Target, 2-iminobutanoate/2-iminopropanoate deaminase from Acidobacteriota: MNLMKSARTKQSLVLAALITLSASATAFAQNKVIGFTKGTPLSEGYIAGNTLYIAGHIGTDAQGKVIGIDITQQTTNAIVAVKKVIEDAGFQDADIVSVTIYVTDLNDVPAMNAVYKKLIPDPKPARATVQVAGLIGGAKIEISAIAVKH

Starting nanobody binder, numbered sequentially along the chain: QVQLQESGGGLVQPGGSLRLSCAASGFLSKFDLMNWVRQAPGEGREWVSSIWPSFDVSYYADSVKGRFTIARDNVKNTLYLLMDSLKSDDTAVYYCARAAPVPRSGRLIFLSWGQGTQVTVSS

Folding the sequences together gives this model.
Amino acid sequence: MNLMKSARTKQSLVLAALITLSASATAFAQNKVIGFTKGTPLSEGYIAGNTLYIAGHIGTDAQGKVIGIDITQQTTNAIVAVKKVIEDAGFQDADIVSVTIYVTDLNDVPAMNAVYKKLIPDPKPARATVQVAGLIGGAKIEISAIAVKH
Amino acid sequence: QVQLQESGGGLVQPGGSLRLSCAASGFLSKFDLMNWVRQAPGEGREWVSSIWPSFDVSYYADSVKGRFTIARDNVKNTLYLLMDSLKSDDTAVYYCARAAPVPRSGRLIFLSWGQGTQVTVSS
């Protein structure tokens, strides 16, 4: 911060001119929150520099009874929710570099992979796939991701 | 806002066919999941079929798989449910519903519902 204060003072005149020209575009590599609502425990996405951290998403409706009954549906829905965060953040699906998949039953992995292969672009990101004791709302799958602008 | 209007319900004999339509007025996002949900008398809502139109992916409840087809006409902004080999158990009010991922839930939220169209399979 002190090095930034010194450089910031000398760059203020140049940055002020550039900010005036680009006031419609961007802030100074500041963190940007995607989909935060005051009083809730998380943001849907969080940009730090060129990196987007994407919250875990499940693929059911709020009651878990109407949409997303099986692993194939829940995987599709969760991936599409991740893609929405990517688009809202101004990133691209090809920017995904890391994925963490939480399942409640490892026997679901082949069916999950069939969906994942279709929806996640090549080259495939690094991935962890783990079984957990449970997910919120009784979900079968939760997906989080990290994207880096290329 | 998106408003949804169903049509095409009616009385049909077992083994018959119907085509339900859901006209959407307003803008549909590429991140909208379009759904058919039904409710029989005295029962809860039962999911029937869904489509992600922008991703060309569709799903069916086991009870209708192989008999029902969900489709969308993007030009007319209309969702269809083609119902073949109808059974008495298919008797219900059929709703068209729009769901989407929303920022604060980590889940899909139903944002719009139609008024419903009655399907009656007499036996």
């Amino acid at each position: 911060m002190n090095l930034m204060k010194s450089a910031r003072t000398k760059q203020s005149l140049v940055l002020a001119a550039l900010i005036t020209l680009s006031a419609s575009a961007t802030a100074f590599a500041q963190n940007k929150v995607i989909g935060f609502t005051k009083g809730t425990p998380l943001s849907e996405g969080y940009i730090a520099g060129n990196t987007l951290y994407i919250a875990g998403h499940i693929g059911t409706d709020a009651q878990g009874k109407v949409i997303g009954i099986d692993i194939t549906q829940q995987t599709t829905n969760a991936i599409v929710a991740v893609k929405k965060v990517i688009e809202d953040a101004g990133f691209q699906d090809a920017d995904i570099v890391s994925v963490t998949i939480y399942v409640t039953d490892l026997n679901d992995v082949p069916a999950m992979n069939a969906v994942y292969k279709k929806l996640i672009p090549d080259p495939k990101p690094a991935r962890a796939t783990v079984q957990v004791a449970g997910l919120i709302g009784g979900a079968k799958i939760e997906i989080s991701a990290i994207a880096v602008k290329h | 806002q998106v408003q949804l209007q169903e049509s095409g319900g009616g009385l049909v004999q077992p083994g018959g066919s119907l085509r339900l339509s859901c006209a959407a007025s307003g803008f549909l996002s590429k991140f909208d999941l379009m759904n058919w949900v039904r409710q029989a008398p005295g029962e809860g809502r039962e999911w029937v079929s869904s489509i992600w139109p922008s991703f060309d992916v569709s799903y069916y409840a086991d009870s209708v798989k192989g008999r029902f087809t969900i489709a969308r006409d993007n030009v007319k902004n209309t969702l269809y449910l083609l119902m073949d080999s109808l059974k008495s158990d298919d008797t219900a009010v059929y709703y068209c519903a729009r769901a989407a991922p929303v920022p604060r839930s980590g889940r899909l939220i139903f944002l719009s519902w139609g008024q419903g169209t009655q399907v009656t399979v007499s036996s």

All structures and binding effects described here were computed, not measured.

## Mutant 1

F31D/N35M/P103R changed CDR1 and CDR3. Binder F31 had rested against target K83, K84 and E87, while N35 grazed target I67 and P103 lay on target G35.

The predicted effect on binding was strongly unfavorable. No reliable pose emerged, so the cause was uncertain, but aspartate may have traded aromatic packing for repulsion from target E87. The starting design remained the incumbent.

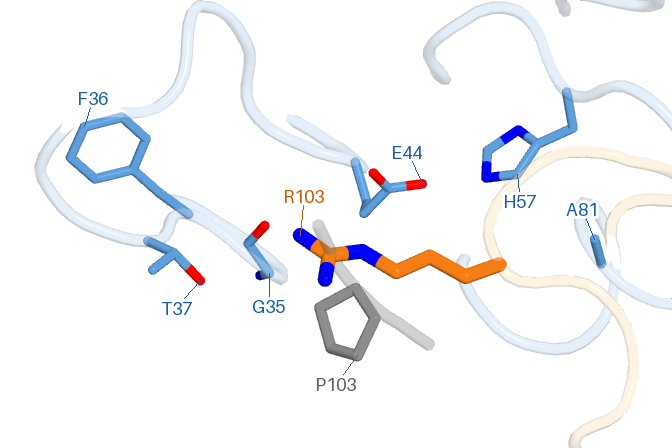
P103R overlaid on the earlier pose, with the old side chain gray, the new one orange and target residues including G35, E44 and H57 blue. Each close-up shows one of several predicted models, with close polar atoms joined by dashes; the text counts only contacts that most of the models share.

## Mutant 2

L33V/R104N/F110D replaced CDR1's L33, which touched target I67, and CDR3's R104 and F110, which met target T37 and target D61, V66 and I67, respectively.

Against the incumbent, these changes sharply lowered predicted affinity. The mutant could not be placed with confidence, perhaps because two hydrophobic partners of target I67 were reduced at once.

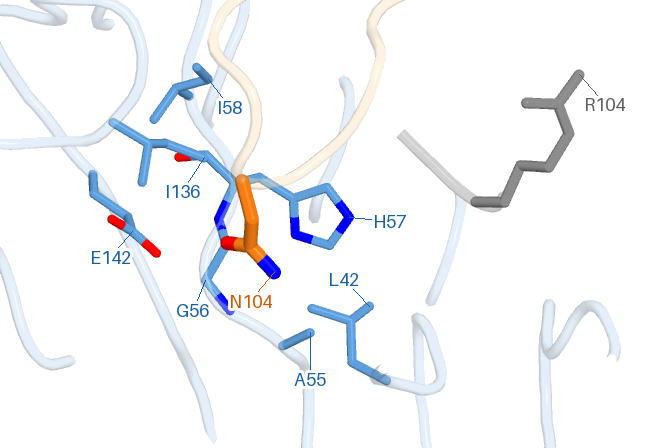
R104N overlaid on the earlier pose, near target L42, H57, I58 and E142.

## Mutant 3

V57L lengthened a CDR2 side chain that had only brushed target T76.

The mutant's affinity was estimated to be higher than the incumbent's, and it became the new incumbent. Leucine packed against target L119, suggesting that one extra carbon brought a hydrophobic helix surface within reach.

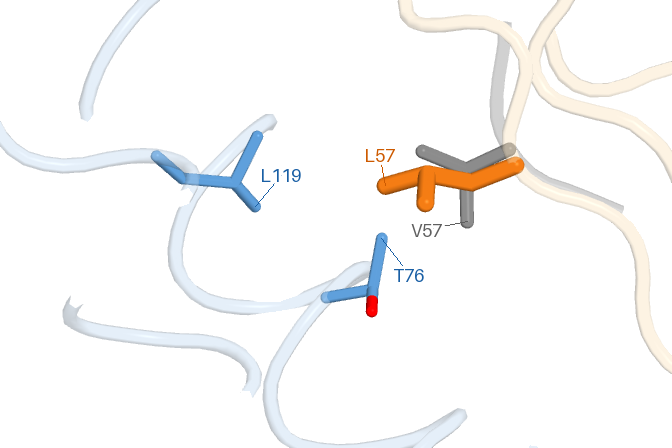
V57L with target T76 and L119.

## Mutant 4

L33G/P101S/G106A altered CDR1's L33, now in light contact with target I67 and N77, and two CDR3 residues. Binder P101 had packed against target A81 and K84, and G106 shared a backbone hydrogen bond with target I58.

Modelled affinity was greatly reduced, and the binding geometry was unresolved. Lost packing at binder positions 33 and 101, or crowding from a methyl group at 106, could have been responsible.

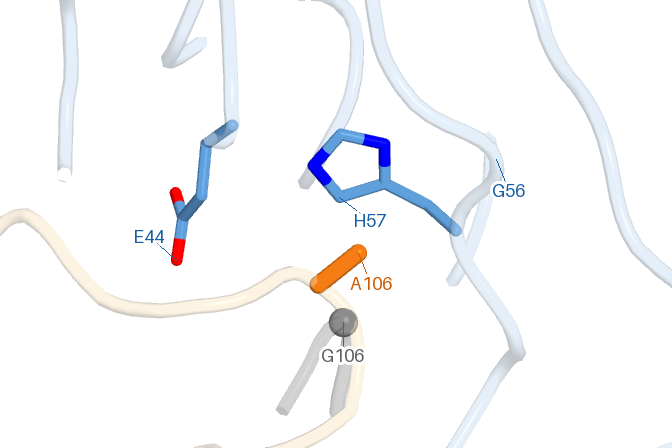
G106A with target E44, G56 and H57.

## Mutant 5

K30E/L57F/G106R involved all three CDRs. Binder K30 had formed a salt bridge with target E87, L57 touched target L119, and G106 bonded to the backbone of target I58.

The predicted interaction was severely undermined, leaving no dependable pose. Charge reversal opposite target E87 and a bulky arginine in place of glycine were both plausible causes, though neither was isolated.

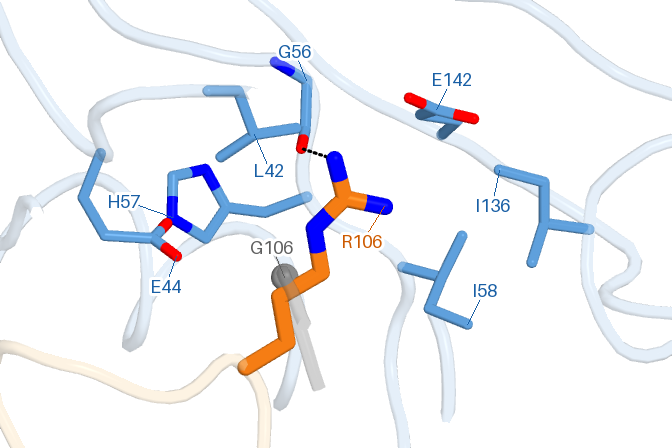
G106R with target E44, H57, I58 and E142.

## Mutant 6

In F31Y/L33V/L108K, CDR1's F31 had lain on target K83, K84 and E87, and L33 skimmed target I67 and N77. CDR3's L108 packed against that same pair and made backbone hydrogen bonds with target T60 and A62.

The combination was computed to hinder binding greatly. No trustworthy complex resulted, possibly because lysine brought a charge to a site that had sheltered leucine.

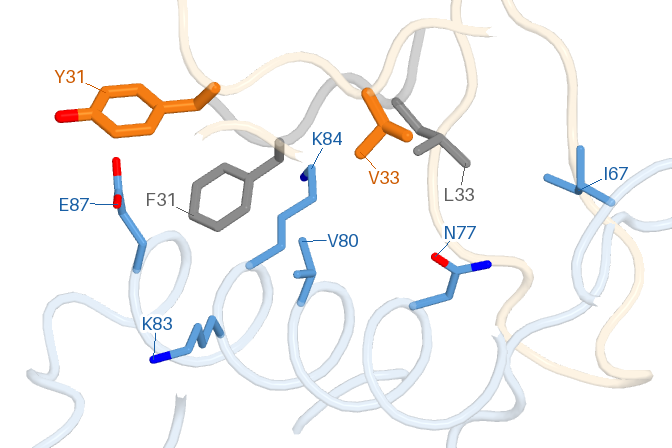
F31Y/L33V overlaid on the earlier pose, near target I67, N77, K83, K84 and E87.

## Mutant 7

S50Y/R104Q/R107Y changed CDR2's S50, which grazed target I67 and Q73, and two CDR3 arginines. R104 had bonded through its backbone to target E44, while R107 lay along target I58, D61 and A62 and hydrogen-bonded to the A62 backbone.

The predicted effect was strongly unfavorable. Binder Y50 gained hydrogen bonds to target Q73 and N77, but Q104 only brushed target T37 and T40, and Y107 kept the packing without the hydrogen bond. Losing the arginines' bonds and charge near acidic target residues may have outweighed the gains.

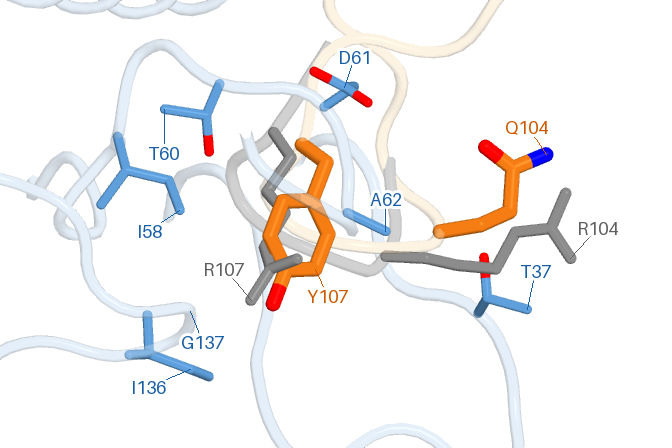
R104Q/R107Y with target T37, I58, D61 and A62.

## Mutant 8

Y59E/G106L/R107Q replaced CDR2's Y59, which covered target T72, Q73 and T76 and hydrogen-bonded to T76. In CDR3, G106 and R107 had both engaged target I58, with R107 extending to target D61 and A62.

Predicted affinity fell far below the incumbent's. With no credible pose to inspect, the lost aromatic ring and a disturbed CDR3 were both candidate explanations.

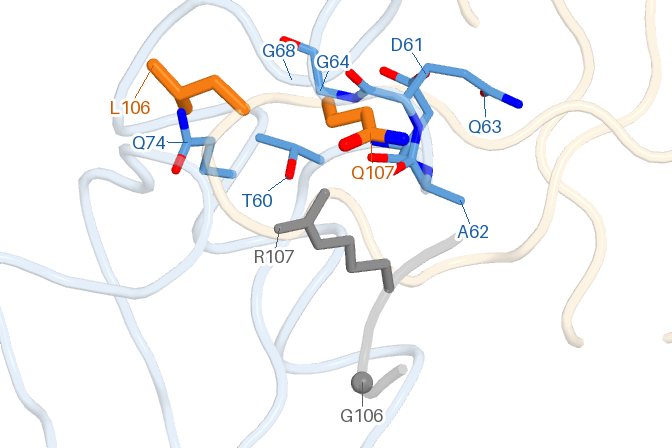
G106L/R107Q overlaid on the earlier pose, near target T60, D61, A62 and Q63.

## Mutant 9

P103S/I109R/F110Y stayed within CDR3. Binder P103 had touched target G35, I109 skimmed target A62, and F110 packed against target D61, V66 and I67.

Affinity was estimated to exceed the incumbent's, and all three changes were carried forward. Binder S103 lightly met target K84 and D88, R109 still skimmed target A62, Y110 settled on A62, and P101 gained target V80. These modest contacts did not clearly explain the result, though the loop may have repositioned.

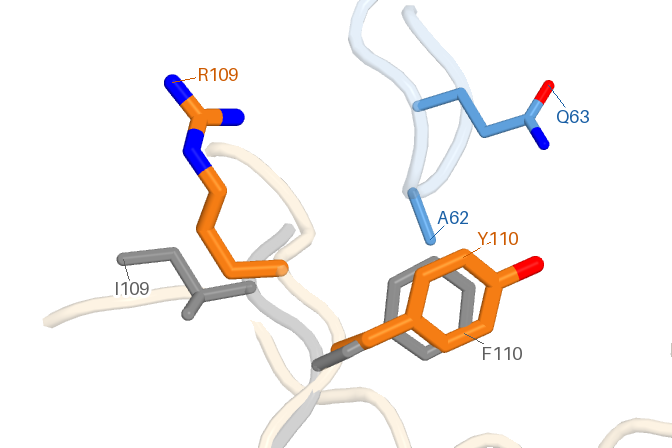
I109R/F110Y with target A62 and Q63, the old binder overlaid on the new pose.

## Mutant 10

L28I/L57I/S105Y changed one residue per CDR. Binder L28 had no lasting target contact, L57 now rested on target T76, K118 and L119, and S105 grazed target E44 and H57.

Modelled affinity was reduced. Binder I28 stayed clear of the target, I57 kept the same partners, and Y105 packed against target L42 with a backbone bond to target E44. Among other shifts, binder F55 and Y59 lost hydrogen bonds to target K118 and T72, but the mixed gains and losses left the cause unclear.

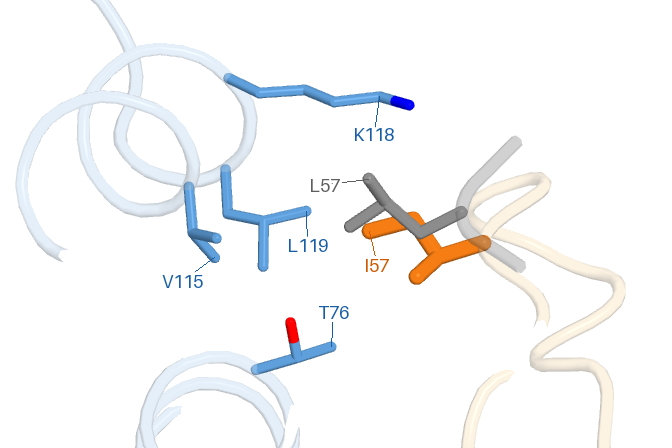
L57I with target T76, V115, K118 and L119.

## Mutant 11

P101I replaced the CDR3 proline lying against target V80 and K84.

The predicted interaction was preserved at about the incumbent's level, and the change was not adopted. Isoleucine met target A81 and K84. Binder W52 gained a hydrogen bond to target N77 while binder F55 and Y59 each lost one, suggesting a roughly even exchange.

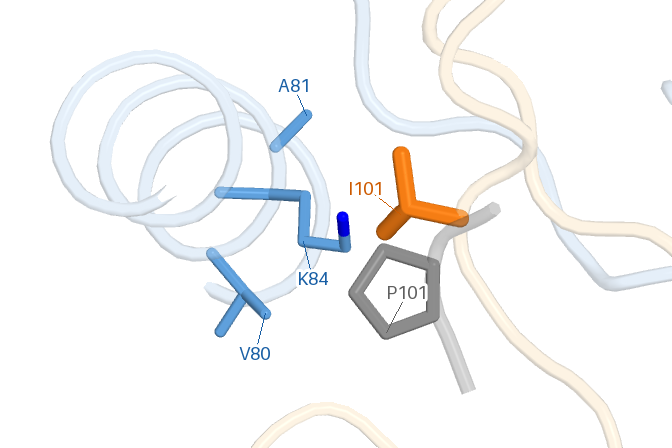
P101I with target V80, A81 and K84.

## Mutant 12

Y59Q/R109Y/Y110F changed CDR2's Y59, which covered target T72, Q73 and T76 and bonded to T76 and the T72 backbone. CDR3's R109 had brushed target A62, and Y110 packed against it.

These changes were expected to hinder binding severely. No reliable placement was found. Removing the ring at binder position 59 was a plausible cause, although the CDR3 changes could have contributed.

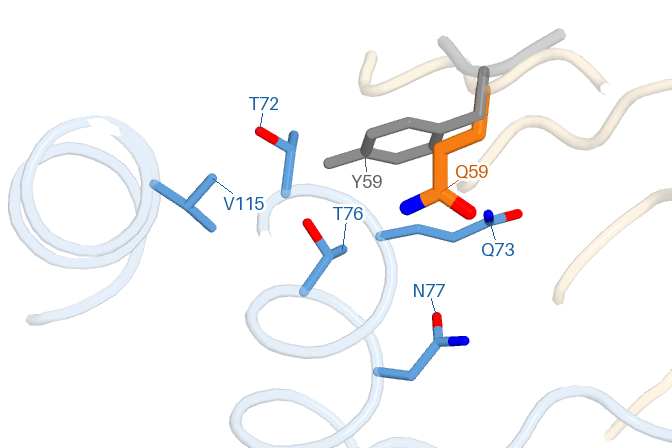
Y59Q with target T72, Q73 and T76.

## Mutant 13

Y59M changed only that CDR2 tyrosine, with its packing and hydrogen bonds on the target helix around T72 and T76.

The computed effect was strongly unfavorable. Methionine still touched target T72 and Q73 but lost T76 and the hydrogen bonds, and binder F55 lost its backbone bond to target K118. Hydrophobicity alone apparently could not replace a flat ring bearing a hydroxyl.

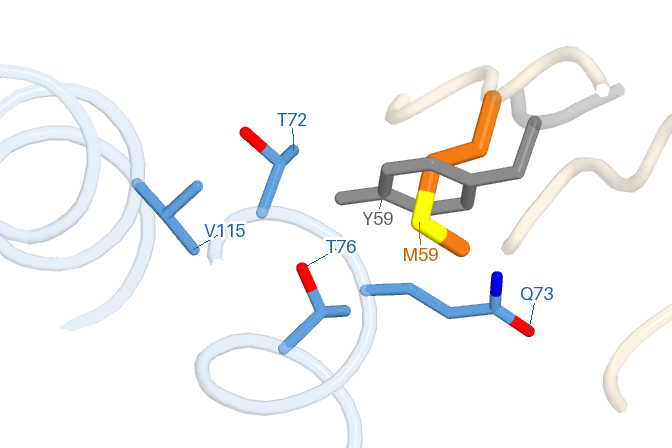
Y59M with target T72, Q73, T76 and V115.

## Mutant 14

P101I/V102N/S105N changed three CDR3 residues. Binder P101 had packed against target V80 and K84, V102 grazed target K84, and S105 lightly met target E44 and H57.

Predicted affinity rose above the incumbent's, and this mutant took its place. Binder I101 spanned target V80, A81 and K84, N102 made no lasting contact, and N105 skimmed target E44. New hydrogen bonds joined binder W52, S103 and the G106 backbone to target N77, K84 and E44, respectively. Since P101I alone had been neutral, the asparagines probably contributed, alone or with isoleucine, perhaps by reshaping the loop.

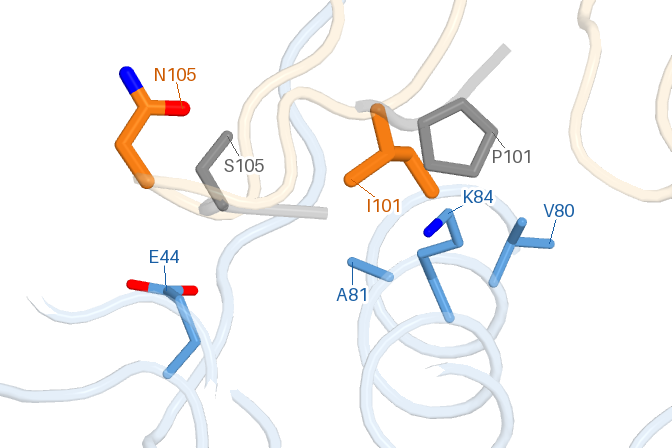
P101I/S105N with target E44, V80, A81 and K84.

## Mutant 15

In L57V/S103W/Y110N, CDR2's L57 had touched target T76, K118 and L119. CDR3's S103 hydrogen-bonded to target K84 and D88, and Y110 rested on target A62.

Affinity was estimated to be far lower than the incumbent's. Binder V57 lost target L119, N110 made a backbone bond with target A62, and W103 spread over target G35, E44, H57, K84 and V85, still bonding to D88. However, binder R104 and G106 lost their hydrogen bonds to target F36, T37 and E44. Tryptophan may have displaced the loop, compounding the shorter reach of valine.

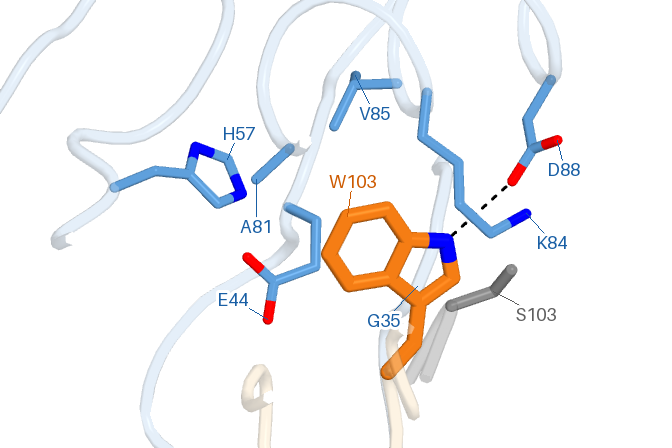
S103W with target G35, E44, H57, K84, V85 and D88.

## Mutant 16

W52I replaced the CDR2 tryptophan that packed against target N77 and V80 and hydrogen-bonded to N77.

Modelled affinity was greatly reduced, and no convincing pose remained. Isoleucine offered neither the broad indole face nor its hydrogen-bond donor, which likely explained the loss.

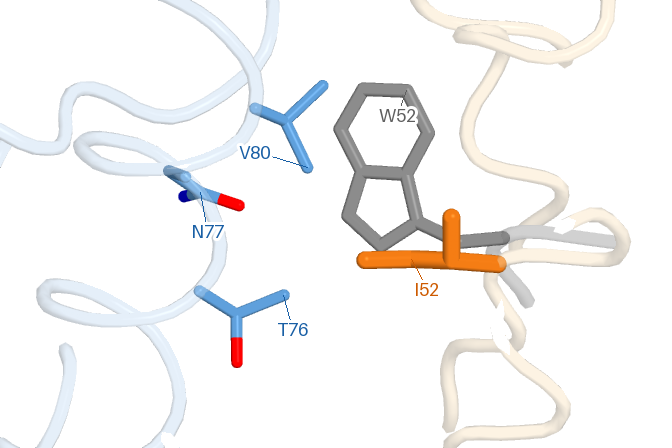
W52I with target T76, N77 and V80.

## The resulting design

Mutant 14 was the best overall, with predicted binding far better than the starting design's. It carried V57L/P101I/V102N/P103S/S105N/I109R/F110Y, and its interface was modelled with confidence.

Final sequence: QVQLQESGGGLVQPGGSLRLSCAASGFLSKFDLMNWVRQAPGEGREWVSSIWPSFDLSYYADSVKGRFTIARDNVKNTLYLLMDSLKSDDTAVYYCARAAINSRNGRLRYLSWGQGTQVTVSS

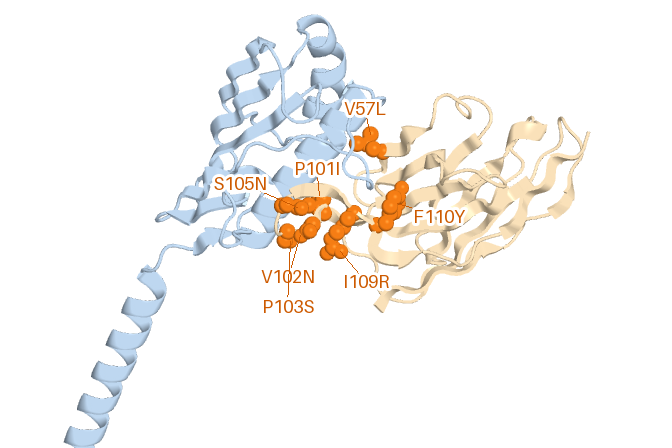
The whole final complex, with the target pale blue, the binder pale orange and side chains that differ from the start as orange spheres.

## What the predictions favored

The clearest preferences lay in CDR2, where single changes isolated them. The predictions favored tryptophan at binder 52 against target N77 and V80, tyrosine at 59 against target T72, Q73 and T76, and leucine at 57 to reach target L119. Aromatic binder F31 and F55 and nonpolar I101 extended the packing along the target helix from V80 to E87.

CDR3 preferences were less certain because they came mostly from combined changes. The favored loop had a small polar S103 facing target K84 and D88, R104 bonding to target F36 and T37, and G106 offering its backbone to target E44. Binder R107, L108 and Y110 supplied long or bulky side chains along the target loop from I58 to A62.

The predictions argued most directly against removing the rings at binder 52 and 59. More tentatively, they disfavored a side chain at 106, bulk at 103, loss of the arginines at 104 and 107, lysine at 108, and acidic residues opposite target E87. Extra local contacts were no guarantee of better predicted binding when existing hydrogen bonds were lost.